# Designing a minibinder for a bacterial response regulator

The starting design is a 66-residue minibinder that lays a helix and a strand against a bacterial response regulator with CheY-like receiver, AAA-type ATPase and DNA-binding domains, probably represented here by one domain. All structures and outcomes below are model predictions, plausible but untested by experiment.

Target: MDKTTIIVVEDNIVYCEFVCNMLAREGYRTVKAYHLSTAKKHLQQATDNDIVVADLRLPDGNGIDLLRWMRKEGKMQPFIIMTDYASAR

Starting binder: MTEEEKKEMVELAIKIAEPVIEAMKKRREGEGNDDLSSLPVIVFNEKGEEVVVLHLDDGKIVYDVN

The binder's first helix covers a largely hydrophobic surface that includes target F18, Y28, I51, I80 and M82. Its first strand forms backbone hydrogen bonds with target F79, I81 and T83. Mutations always refer to the binder, and each design is compared with the baseline, the best design so far.

## Design 1

Binder P19 sits in the helix against target L23 and E26. Does P19V loosen the binder's hold?

Prediction: No, the modelled hold becomes firmer. Valine keeps both neighbors and adds target M22. It also restores the backbone NH that proline lacks, which may steady the helix. This design becomes the baseline.

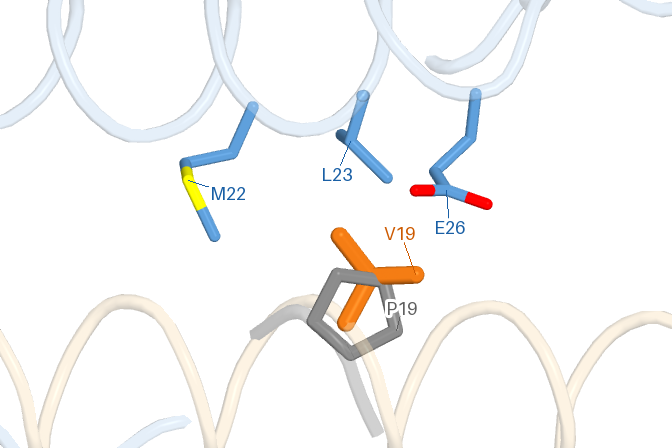
P19V beside target M22, L23 and E26, with the old side chain gray, the new one orange and target residues blue. These views use one predicted model apiece and draw its polar contacts as dashes; the text follows the consensus of the predictions, so the two can differ.

## Design 2

Binder A23, in the helix, touches target F18 and M22. Does A23T sacrifice binding strength?

Prediction: No, computed strength is preserved. Threonine also reaches target V19, but binder E22 loses contact with target M22, so the changes may offset each other. The baseline stays.

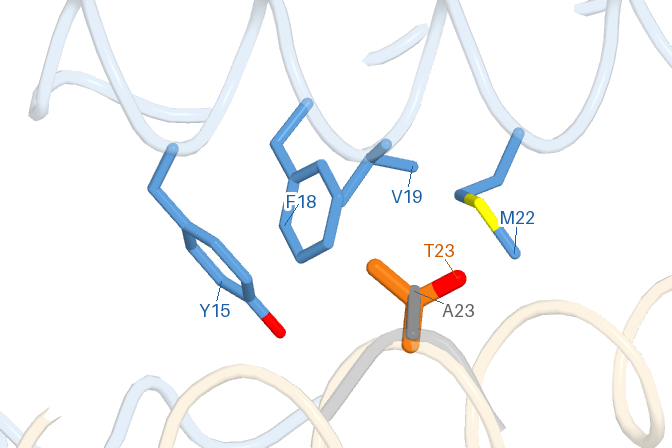
A23T with target Y15, F18, V19 and M22.

## Design 3

Binder K6, early in the helix, rests against target M76. Should K6Y be avoided?

Prediction: Not necessarily; it is expected to be neutral. Tyrosine only grazes target M76, suggesting that this contact contributes little. The mutation is not kept.

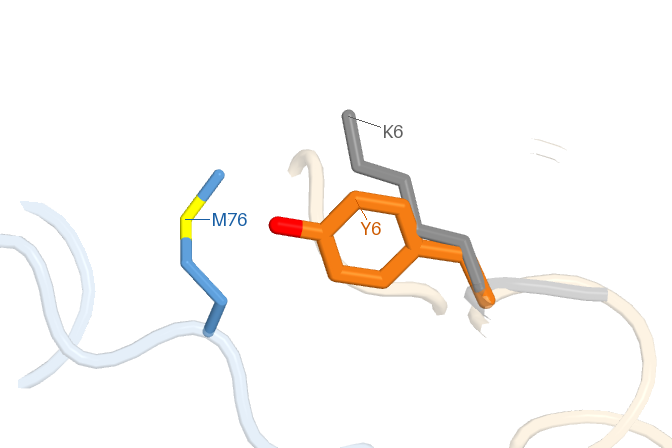
K6Y near target M76.

## Design 4

Binder V41, in the strand, brushes target I80 and I81. If built, would V41W beat the baseline at binding?

Prediction: Probably not; it would fall far short. Tryptophan contacts target I80 and M82, but the binder's N-terminal end loses target D48, N49 and M76. The bulky ring may displace the helix.

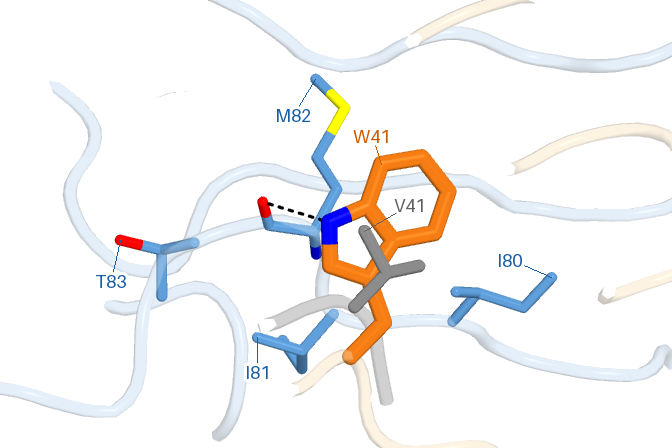
V41W with target I80, I81, M82 and T83.

## Design 5

In the binder's helix, A13 touches target P78 and I80, A23 touches target F18 and M22, and R27 meets target Y15 and forms a salt bridge with target D84. Binder G48, in a loop, skims target L67 and R71. Do A13G, A23L, R27A and G48P together weaken the hold?

Prediction: Yes, the modelled hold is greatly reduced, with no reliable placement for the binder. Glycine may destabilize the helix, and alanine cannot form the salt bridge, but no single cause is isolated.

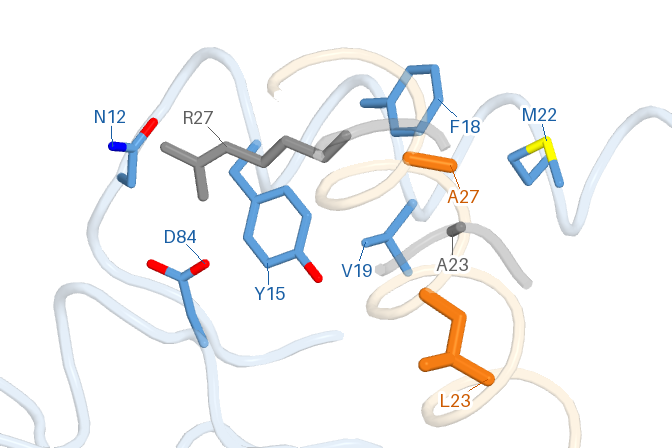
A23L and R27A near target Y15, F18, M22 and D84, with the variant laid onto the earlier pose.

## Design 6

Binder helix residues E22 and R28 touch target M22 and Y85, respectively. The strand's F44 nestles among target I64, L67, F79 and I81, while loop residue E46 meets target R71 and M76. Do E22I, R28Q, F44L and E46R sacrifice strength?

Prediction: Yes, computed strength falls sharply, and the binding arrangement becomes uncertain. Leucine may underfill the hydrophobic pocket, or the new arginine may repel target R71.

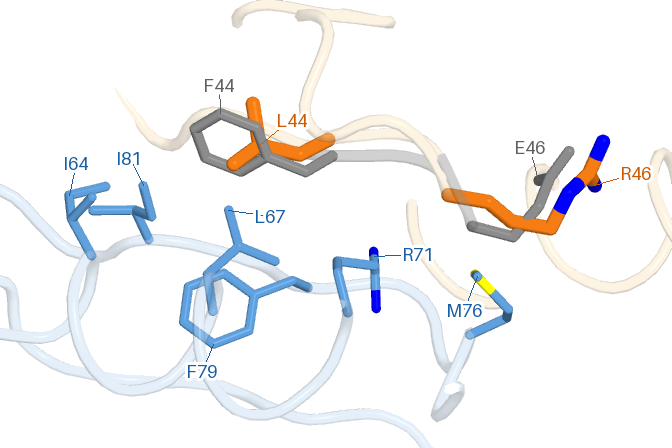
F44L and E46R with target I64, L67, R71, M76, F79 and I81.

## Design 7

In the binder's helix, K15 grazes target Y28, V19 contacts target M22, L23 and E26, and R28 touches target Y85. Binder F44 occupies its pocket. Should the combination K15G, V19A, R28K and F44H be avoided?

Prediction: Yes, expected binding drops steeply, and no dependable pose emerges. Polar histidine may suit the pocket poorly, though a more flexible helix or the smaller residue 19 could also matter.

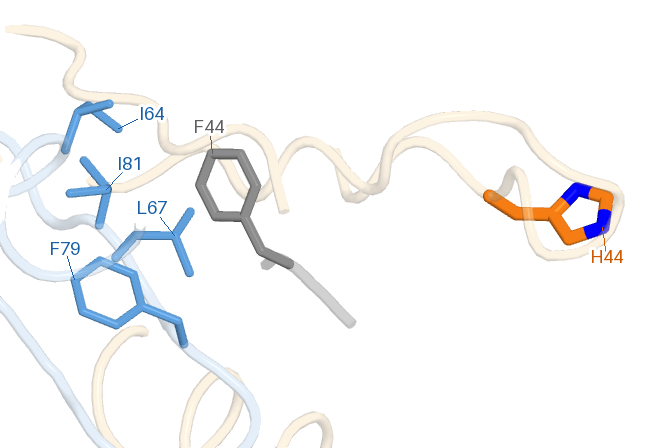
F44H among target I64, L67, F79 and I81, with the variant laid onto the earlier pose.

## Design 8

Binder K47, in a loop, makes slight contact with target R71. Would a K47L variant outbind the baseline?

Prediction: Probably not; they would be even. Leucine stays just as peripheral, which may explain why removing the charge matters little. The baseline is unchanged.

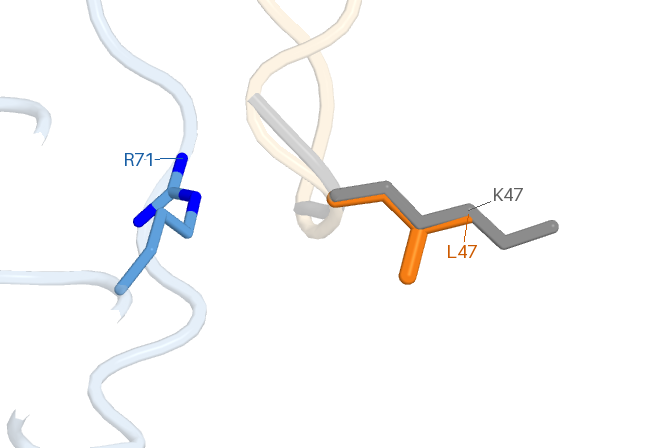
K47L near target R71.

## Design 9

Binder I16, midway along the helix, contacts target I6, L23, Y28 and I80. Does I16V reduce the hold?

Prediction: No, the modelled hold is about the same. Valine loses target L23 but keeps the others, apparently enough hydrophobic coverage. The baseline retains isoleucine.

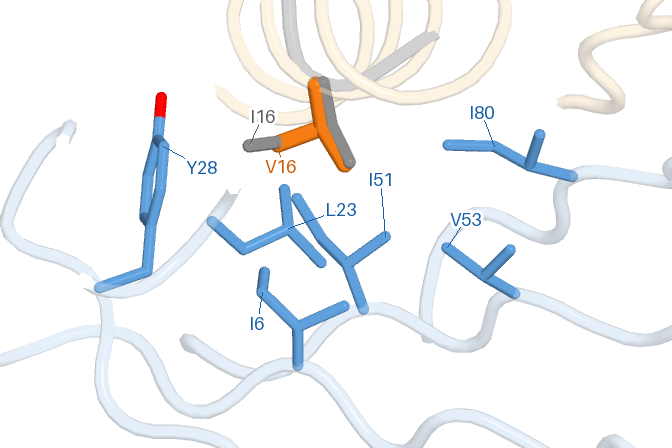
I16V with target I6, L23, Y28, I51, V53 and I80.

## Design 10

In the binder's helix, E4 has no stable target contact, while A23 and K26 both touch target F18 and M22. The strand's P40 skims target I81, M82 and T83. Do E4K, A23T, K26L and P40R sacrifice strength?

Prediction: No, computed strength improves. Binder T23 adds target V19, L26 keeps only target F18, and K4 still makes no lasting contact. Binder R40 lies against target T83 and Y85, with a backbone hydrogen bond to T83, and binder S38 gains a hydrogen bond to target D84.

Better strand pairing and a nonpolar partner for target F18 are plausible reasons. A23T was neutral alone, and no mutation can be credited individually. All four enter the baseline.

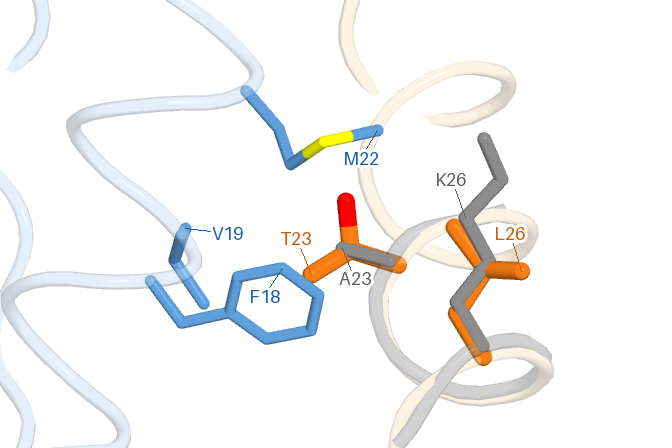
A23T and K26L beside target F18, V19 and M22.

## Design 11

Binder M1 touches target D48, and helix residue M9 contacts target N49, I51 and P78. In the binder's strand, R40 meets target T83 and Y85, and V43 brushes target F79 and I80. Should M1N, M9R, R40S and V43Y together be avoided?

Prediction: Yes, expected binding drops. Binder R9 hydrogen-bonds to the backbone of target D48 but loses target N49 and I51, and binder N1 has no steady partner. Binder S40 keeps only its backbone bond. Binder Y43 reaches target P78 and I80, which binder A13 loses. The lost packing probably outweighs the gains.

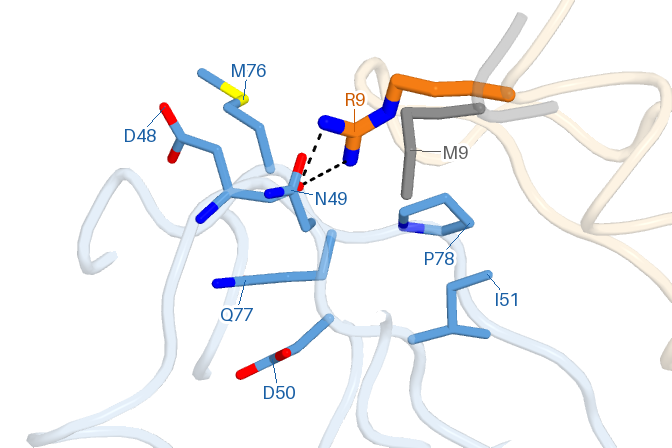
M9R near target D48, N49, I51 and P78.

## Design 12

In the binder's helix, M24 contacts target M82 and T83, and L26 touches target F18. Loop residue S38 meets target D84, Y85 and A86, and F44 fills its pocket. Would a variant with M24K, L26I, S38Y and F44M beat the baseline?

Prediction: Probably not; it would bind far more weakly. Binder K24 trades its packing for a salt bridge with target D84, and I26 loses target F18. Binder Y38 loses its hydrogen bonds, and M44 no longer reaches target I64. These losses may add up, despite the salt bridge.

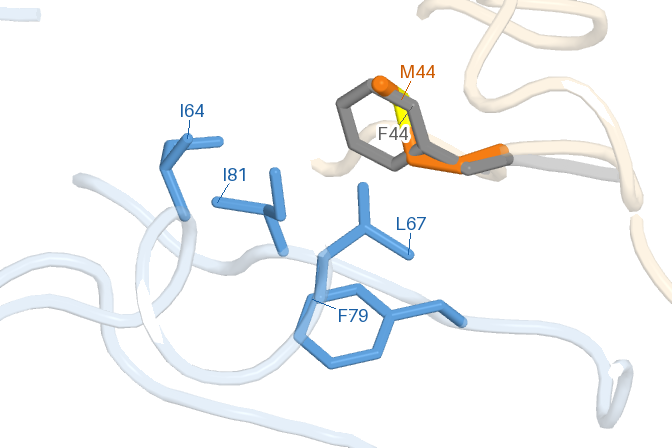
F44M among target I64, L67, F79 and I81.

## Design 13

Binder K47 still only grazes target R71. Does K47R loosen the hold?

Prediction: No, the modelled hold is essentially unaffected. Arginine, like leucine, makes only glancing contact, suggesting a tolerant position. The baseline keeps lysine.

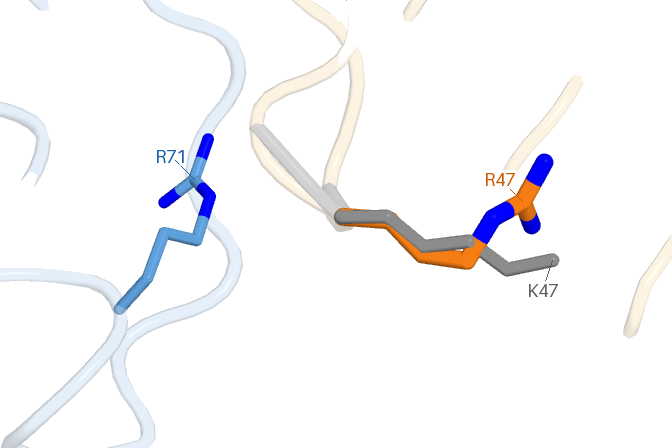
K47R near target R71.

## Design 14

Binder A17, in the helix, sits against target I80. Does A17E sacrifice strength?

Prediction: Yes, computed strength falls greatly. Glutamate finds no stable partner, the binder shifts, and its contacts with target D48, N49 and M76 disappear. A larger, charged side chain probably cannot settle against this hydrophobic spot.

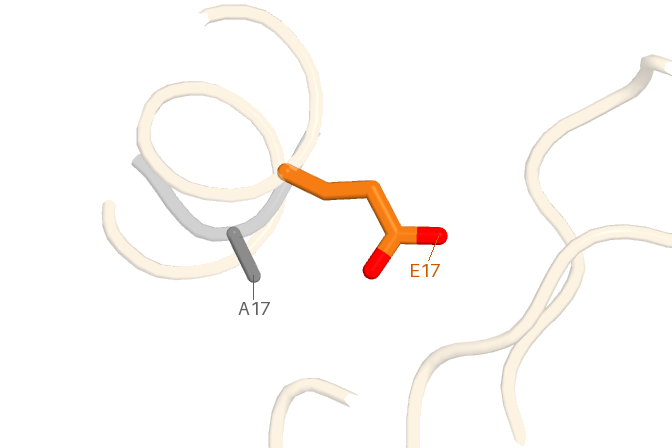
A17E, with the old binder laid onto the new pose and no target residue close enough to draw.

## Design 15

Binder S37, in the loop before the strand, brushes target Y85. Should S37G be avoided?

Prediction: Not necessarily; it is expected to be neutral. Glycine makes similarly faint contact, so the serine side chain probably adds little. The baseline stands.

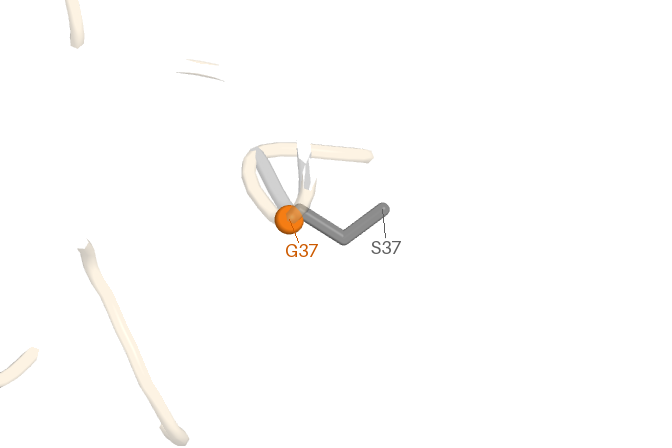
S37G, with no target residue close enough to draw.

## Design 16

Binder S38 hydrogen-bonds to target D84, pairs its backbone with target Y85 and touches target A86. If built, would S38A outbind the baseline?

Prediction: Probably not; the two would be level. Alanine loses the D84 bond and A86 contact but keeps the backbone pairing and rests against target D84 and Y85. The hydroxyl appears dispensable, though the baseline retains it.

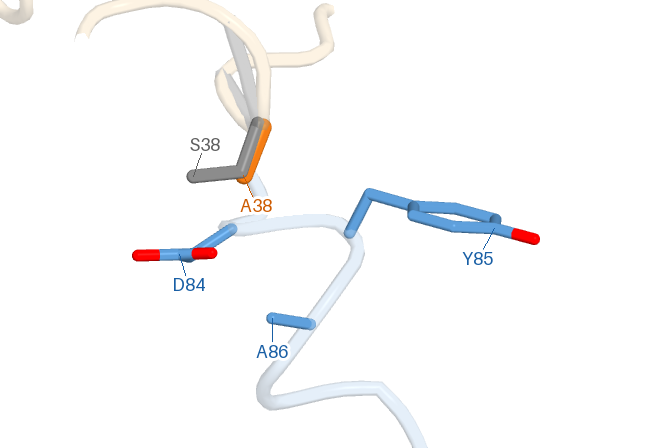
S38A beside target D84, Y85 and A86.

## Design 17

Binder M24, late in the helix, lies against target M82 and T83. Does M24H weaken the hold?

Prediction: Yes, the modelled hold is much reduced. Histidine makes no lasting contact, and the binder moves, losing target D48, N49 and M76. A rigid, polar ring seems a poor substitute for flexible, nonpolar methionine. The earlier lysine also lost this packing, though among other mutations.

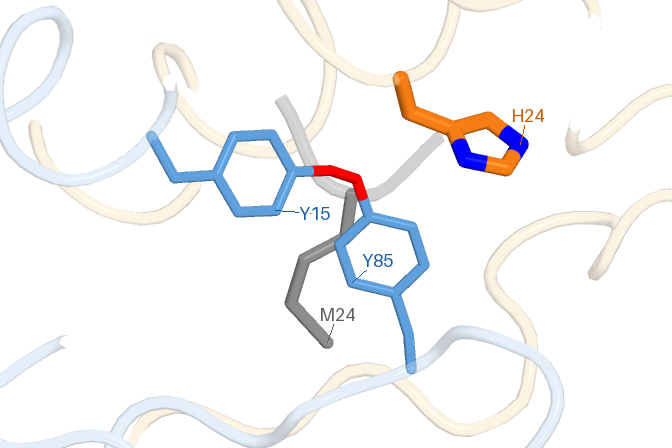
M24H with target Y15 and Y85, the old binder laid onto the new pose.

## The best design

Design 10 is the best overall, carrying E4K, P19V, A23T, K26L and P40R. It is predicted to bind far better than the starting design, with a confidently modelled interface.

Final binder: MTEKEKKEMVELAIKIAEVVIETMKLRREGEGNDDLSSLRVIVFNEKGEEVVVLHLDDGKIVYDVN

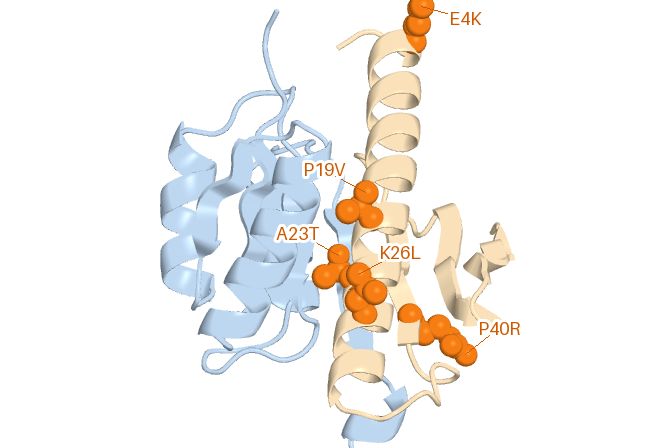
The final complex, with the target pale blue, the binder pale orange and side chains that differ from the start as orange spheres.

## What this target wants

The predictions favor a largely nonpolar helix face, with binder M9, L12, A13, I16, A17, V20 and M24 covering the surface around target Y28, I51, I80 and M82. They favor valine over proline at binder position 19, a small uncharged residue at 17 and methionine at 24. Binder T23 and L26 sit against target F18, although their benefit appears only as part of a combination.

They also favor backbone pairing through binder positions 38, 40, 42 and 44, with arginine at 40 reaching target Y85. Phenylalanine is the safest choice at 44: every replacement fares much worse, though none is tested alone. Binder positions 6, 37, 38 and 47 tolerate the single substitutions tried, as does 16 with valine.

The predictions argue against tryptophan at binder position 41, glutamate at 17 and histidine at 24. More tentatively, they disfavor trading hydrophobic packing for a new hydrogen bond or salt bridge.